User: What is the target, and where is the site?

Advisor: It is a MarR family transcriptional regulator from Bacillota, possibly just one domain. The site spans helices and loops and is rich in arginine.

User: Here is the target: MDYRALAENLIGLRALLYRMPAIRKLSALERGTFSALNYLAAHREGVHPKELSEKMGISSARVAALLNHMEREGLAARTTDPGDHRQILVLVTEAGERLNRDRTEEAVDIMARAFEELGPEEAEAFLRINRKLVQYFMRQT

And the starting 75-residue minibinder: MKYKFSKKEKGLLEKIEEAHFNLDSKEKFKSLRKLVKQMKKEGASKDEILDVLLYLDDTYGFSDAKEFDEIIENV

Structure prediction before any mutation:
């Protein structure tokens, strides 16, 4: 088995898939404004900007720009941390929660339709294979 | 997105998109830097430039966080 050739084939297939509008919507969930929004929606008690920087692997300057943008769009708000007035907490707004939910629901619908086309046996195998890859990469550091 | 792109800026956006789909990271960042330079030349505010950069990250993704972060920091 030539695993390098298989990997090259996968890279080529992904390049074709990422040109598709539906796949671009799915991939957008993993980065930028939507990634931050998803994290804030999962931590409704509030998140320090430093935590976002660490979790997303981006600079404090990029987090600041992102939070300014999200506040202007009404998706997030900043407030003083009641436990430490020198720090701020970032909170998702009701509008931010709705957008996160709508985008997540759209992504689920896209994949559900693709799974219906594949059928139950291949859809379940896809999940099984992806779970194994997640476990493998989590062990890599 | 509220910012209205000029004809020159739209041309640079097209280059960024093409580079993205061709998996040409070097050309993608080269064109992105040109876009920021052109936006500054045309009088865009720092916030407008940052909003455009974040919009582009949402749309195309800049997985090389160091280079994108450098561009953000130097706006």
């Amino acid at each position: 088995m030539d695993y390098r050739a298989l990997a090259e084939n996968l890279i080529g297939l992904r390049a074709l898939l990422y040109r598709m509008p539906a796949i671009r919507k799915l991939s957008a969930l993993e980065r930028g404004t939507f990634s931050a929004l998803n994290y804030l929606a999962a931590h409704r008690e509030g998140v320090h900007p430093k935590e976002l920087s660490e979790k997303m692997g981006i600079s404090s300057a990029r987090v600041a720009a992102l939070l300014n943008h999200m506040e202007r769009e009404g998706l997030a708000a900043r407030t003083t941390d009641p436990g430490d007035h020198r720090q701020i907490l970032v909170l998702v707004t009701e509008a931010g929660e709705r957008l996160n939910r709508d985008r997540t629901e759209e992504a689920v619908d896209i994949m559900a339709r693709a799974f219906e086309e594949l059928g139950p046996e291949e859809a379940e195998a896809f999940l099984r294979i992806n779970r194994k890859l997640v476990q493998y990469f989590m062990r890599q550091t | 997105m509220k910012y209205k792109f000029s004809k020159k800026e739209k041309g640079l956006l097209e280059k960024i998109e093409e580079a993205h789909f061709n998996l040409d990271s070097k050309e993608k960042f080269k064109s992105l830097r040109k876009l920021v330079k052109q936006m500054k030349k045309e009088g865009a505010s720092k916030d407008e430039i940052l909003d455009v950069l974040l919009y582009l990250d949402d749309t195309y993704g800049f997985s090389d966080a160091k280079e994108f972060d450098e561009i953000i920091e130097n706006v």

Advisor: All structures and binding effects here are computed, not measured.

User: Does D51Y improve or worsen binding?

Advisor: It is predicted to worsen it greatly. Binder Asp51, in helix 3, hydrogen-bonds to target His69 and forms a salt bridge with Arg72. Tyrosine lacks that charge, and no reliable complex emerges.

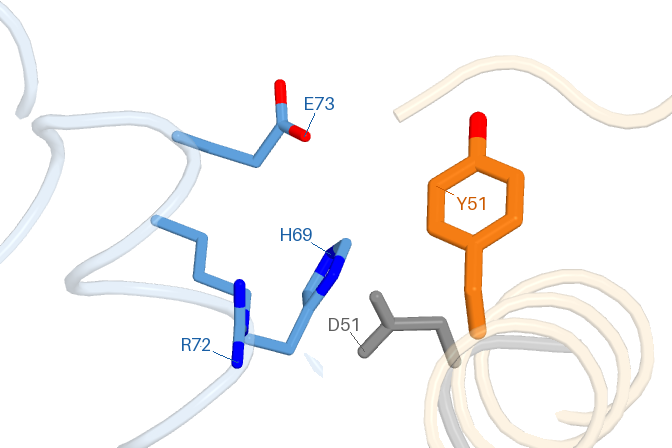
D51Y near target His69, Arg72 and Glu73, with the old side chain gray, the new orange and target residues blue. These views use one predicted model apiece and draw its polar contacts as dashes; the text follows the consensus of the predictions, so the two can differ.

User: How would binding shift with L50I/D58L?

Advisor: It would probably weaken sharply, leaving the binder's placement uncertain. In helix 3, Leu50 rests on target Ala65, while Asp58 hydrogen-bonds to target Arg31 and Thr33. Leucine's side chain cannot hydrogen-bond, but either swap could be responsible.

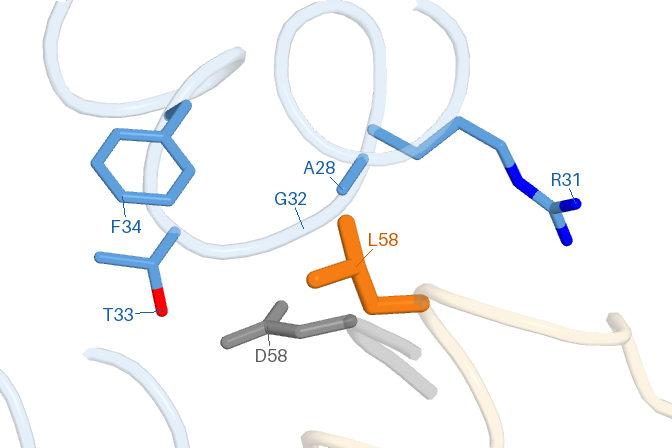
D58L near target Arg31, Gly32 and Thr33.

User: Does the D57H/I72Q candidate hold on more tightly?

Advisor: Seemingly not; its modelled grip loosens drastically. Binder Asp57 pairs with target Arg62, and Ile72, in helix 4, touches target Ala61. The swaps remove a negative charge and a nonpolar side chain, and no convincing arrangement remains.

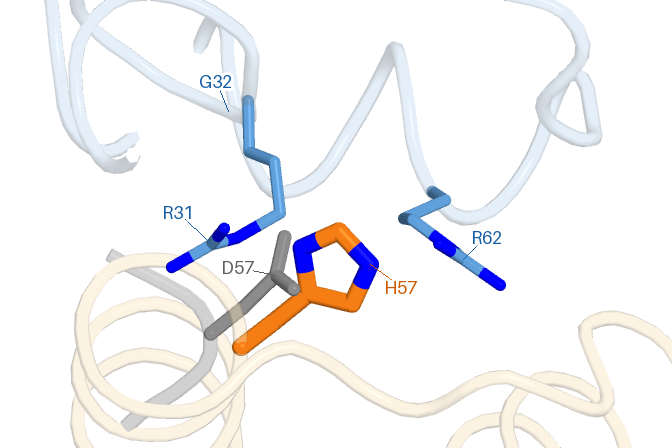
D57H near target Arg31, Gly32 and Arg62.

User: How would affinity compare with F21E/A65D?

Advisor: Predicted affinity is roughly unchanged. Phe21, in binder helix 1, lies against target Tyr18, Arg19 and Arg24; glutamate trades this packing for a salt bridge to Arg24. Binder position 65, in helix 4, only grazes Arg62 either way.

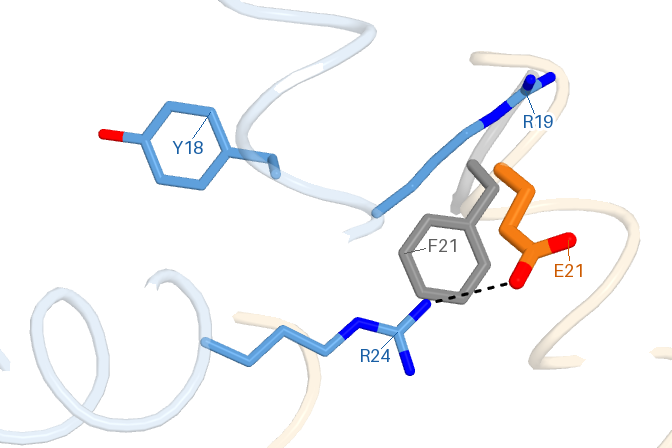
F21E near target Tyr18, Arg19 and Arg24.

User: Is K7E favourable?

Advisor: It looks neutral in the predictions. Neither lysine nor glutamate at this helix 1 position makes lasting contact with the target.

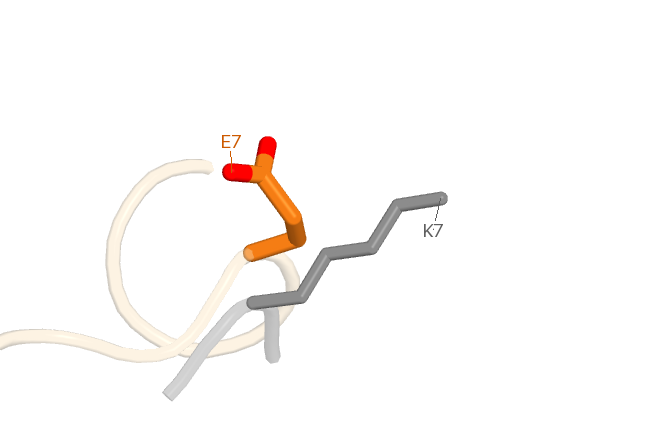
K7E, with no target residue close enough to draw.

User: Would Y55E give me a better binder?

Advisor: Yes, a better one is predicted. Tyr55, in helix 3, has no stable contact, whereas glutamate settles against target His69, and binder Glu73 now touches target Ala61. These gains apparently outweigh the negative charge of target Glu73 nearby. Y55E joins the parent sequence.

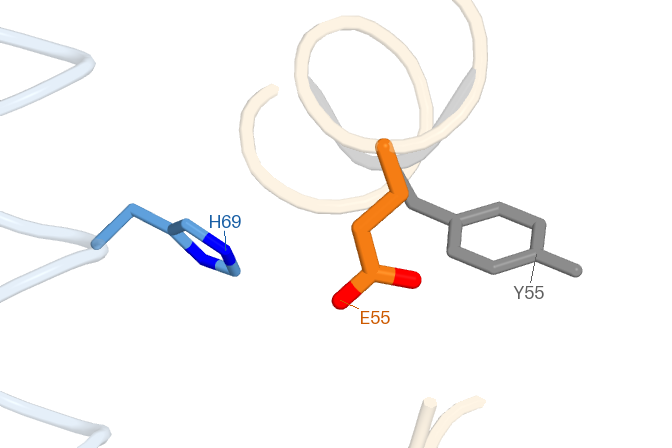
Y55E beside target His69.

User: Does E55F then improve or worsen binding?

Advisor: It worsens predicted binding. Phenylalanine loses the glutamate's contact with target His69. Like tyrosine, it finds no steady partner, suggesting that aromatic rings suit this position poorly.

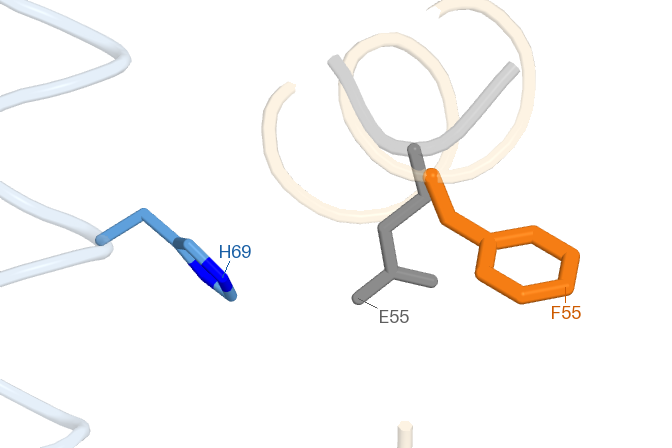
E55F beside target His69.

User: How would binding shift with D57Y/F68E?

Advisor: It would likely weaken. Binder Tyr57 merely leans on target Arg62, giving up aspartate's salt bridge and its backbone hydrogen bond with target Arg31. In helix 4, Glu68 replaces phenylalanine's packing on Arg62 with a salt bridge, while binder positions 54 and 55 lose target His69. Relocating the charge apparently does not compensate.

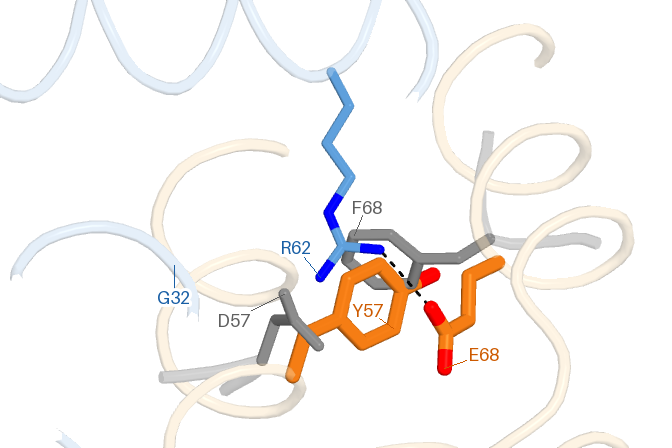
D57Y/F68E near target Gly32 and Arg62.

User: Does the I72L candidate hold on more tightly?

Advisor: Seemingly not; the computed grip loosens. Binder Ile72 skims target Ala61, Arg62 and Ala65. Leucine packs on Arg62, but binder Asp69 loses some contact with target Ser59, and binder Glu73 leaves Ala61. The different branching may disturb how helix 4 sits.

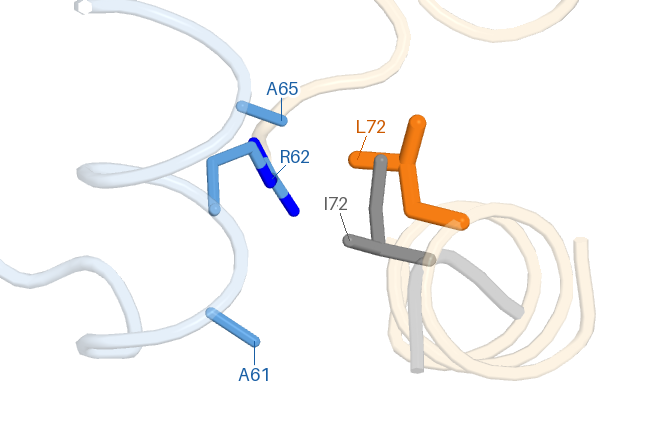
I72L near target Ala61, Arg62 and Ala65.

User: How would affinity compare with N22F/A65W?

Advisor: Expected affinity is far lower, with no dependable complex. Binder Asn22, in helix 1, brushes target Arg19, and binder Ala65 has a backbone hydrogen bond with target Arg62. Two bulky rings may crowd the interface, though their effects cannot be separated.

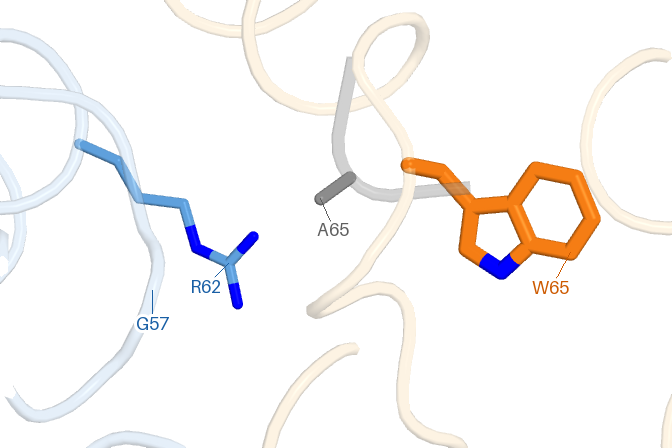
A65W near target Gly57 and Arg62.

User: Is D69Q favourable?

Advisor: No, it is predicted to be highly unfavourable. Asp69, in binder helix 4, hydrogen-bonds to target Ser59 and pairs with Arg62. With the longer, uncharged glutamine, the binder's position becomes uncertain.

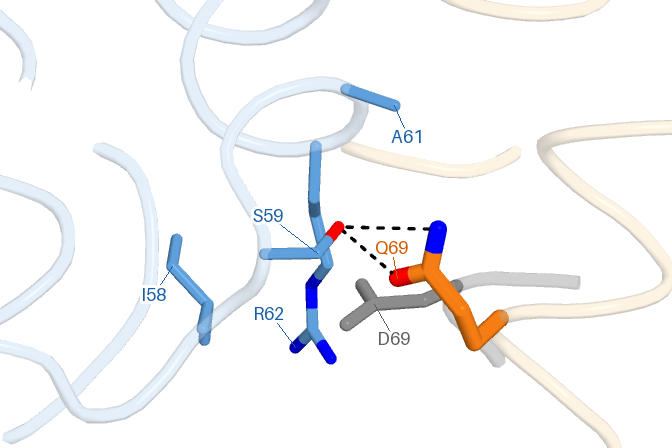
D69Q near target Ser59, Ala61 and Arg62.

User: Would D47E/D51S give me a better binder?

Advisor: No, a much worse one is expected, with no clear docking. Both helix 3 aspartates form salt bridges with target Arg72, and Asp51 also hydrogen-bonds to His69. Losing Asp51 is a plausible cause, given D51Y, but D47E is not tested alone.

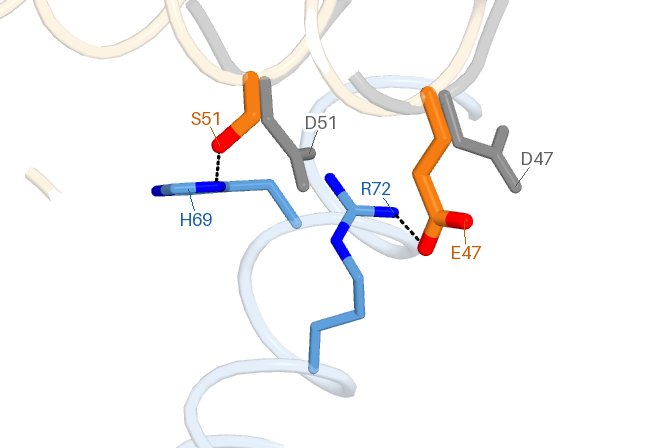
D47E/D51S near target His69 and Arg72.

User: Does L54V improve or worsen binding?

Advisor: It improves predicted binding greatly. Leu54, in helix 3, touches target Ala65 and His69. Valine keeps both and adds Leu66, while binder Ile72 gains contact with target Ala61. The smaller nonpolar side chain may let the helices nestle together. The parent sequence now carries Y55E/L54V.

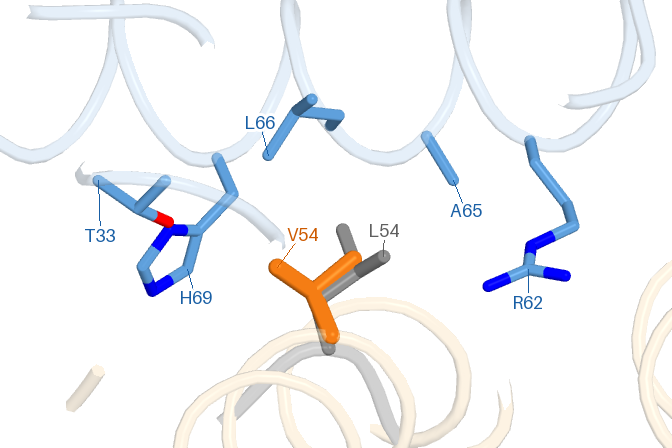
L54V near target Ala65, Leu66 and His69.

User: How would binding shift with E55Q/D69N?

Advisor: It would probably not shift. Binder Gln55 retains the contact with target His69 without the like charge near Glu73, while binder Asn69 exchanges a salt bridge to target Arg62 for a hydrogen bond. The effects might cancel, or short length may matter more than charge at position 69. The parent sequence stays.

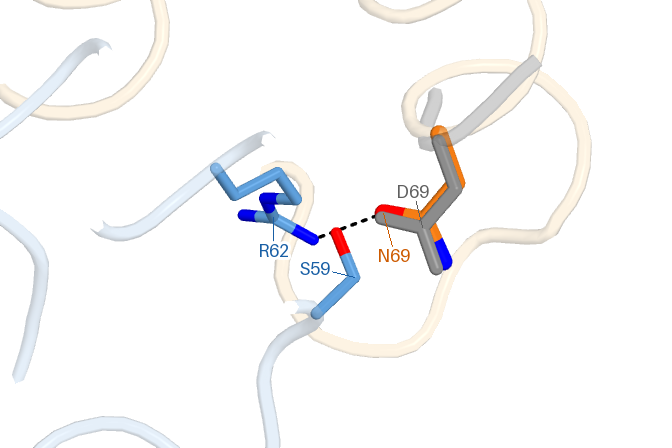
D69N near target Ser59 and Arg62.

User: Does the G61E candidate hold on more tightly?

Advisor: Seemingly not; its modelled hold weakens. Gly61, in a binder loop, scarcely reaches target Arg31. Glutamate packs against that arginine, and binder Asp57 gains a salt bridge to it. However, binder Thr59 loses its backbone hydrogen bond with Arg31, and binder Glu17 its salt bridge with target Arg24. The loop may need glycine's flexibility.

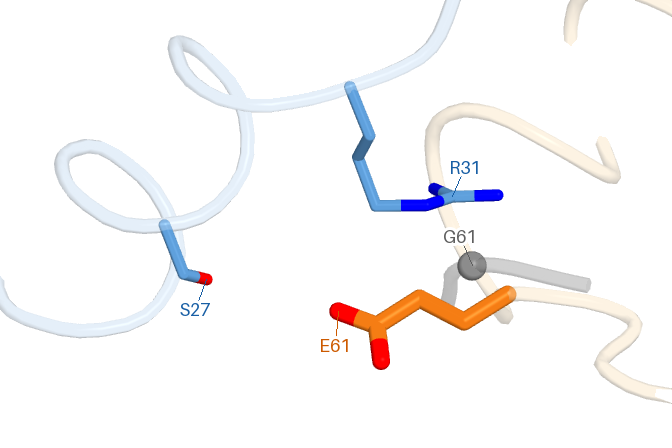
G61E near target Ser27 and Arg31.

User: How would affinity compare with L50E/A65D?

Advisor: Predicted affinity is higher. Binder Leu50 hardly touches target Ala65, whereas glutamate packs there, hydrogen-bonds to Asn68 and pairs with Arg72. Binder Asp65 forms a salt bridge with target Arg62 that alanine cannot, as binder Asp69 loses its own. Both acids suit this basic surface, though neither is tested alone, and both enter the parent sequence.

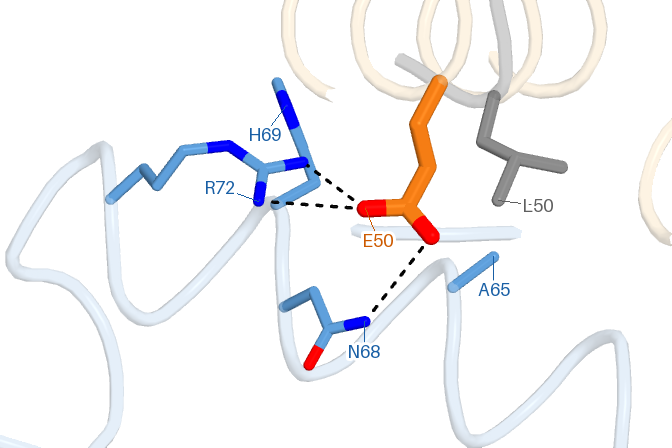
L50E near target Ala65, Asn68, His69 and Arg72.

User: Is D57L favourable?

Advisor: No, it is computed to be unfavourable. Binder Asp57 pairs with target Arg62 and has a backbone hydrogen bond with Arg31; leucine only skims them. Binder Asp69 regains its salt bridge to Arg62, apparently without making up the loss.

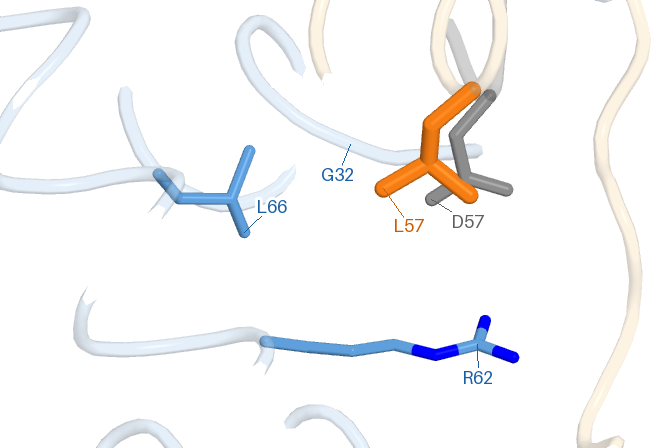
D57L near target Gly32, Arg62 and Leu66.

User: Which design is best overall?

Advisor: The one carrying L50E/L54V/Y55E/A65D, predicted to bind far better than the start through a confidently modelled interface: MKYKFSKKEKGLLEKIEEAHFNLDSKEKFKSLRKLVKQMKKEGASKDEIEDVLVELDDTYGFSDDKEFDEIIENV

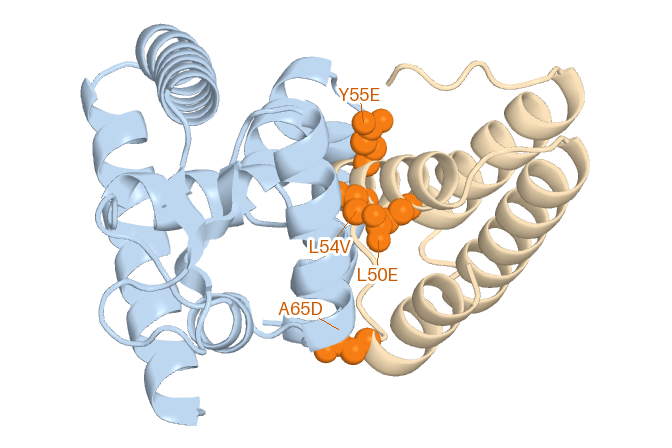
The final complex, with the target pale blue, the binder pale orange and changed side chains as orange spheres.

User: What does this target want from a binder?

Advisor: The predictions favour acidic side chains on helices 3 and 4 facing its arginines. Binder Asp47, Glu50 and Asp51 meet target Arg72, while binder Asp57 and Asp65 meet target Arg62. Binder Asp58 hydrogen-bonds with target Arg31 and Thr33, and helix 1 adds Glu17 and Phe21 around target Arg24.

On the binder, they also favour compact valine at 54 against target Ala65, Leu66 and His69, glutamate or perhaps glutamine at 55, a short polar residue at 69, and isoleucine over leucine at 72.

They argue against replacing Asp51 or Asp57, aromatic rings at 55, glutamine at 69 and, less certainly, leucine at 58 or bulky rings at 22 and 65. Extra acid does not help everywhere: the loop does better with glycine at 61.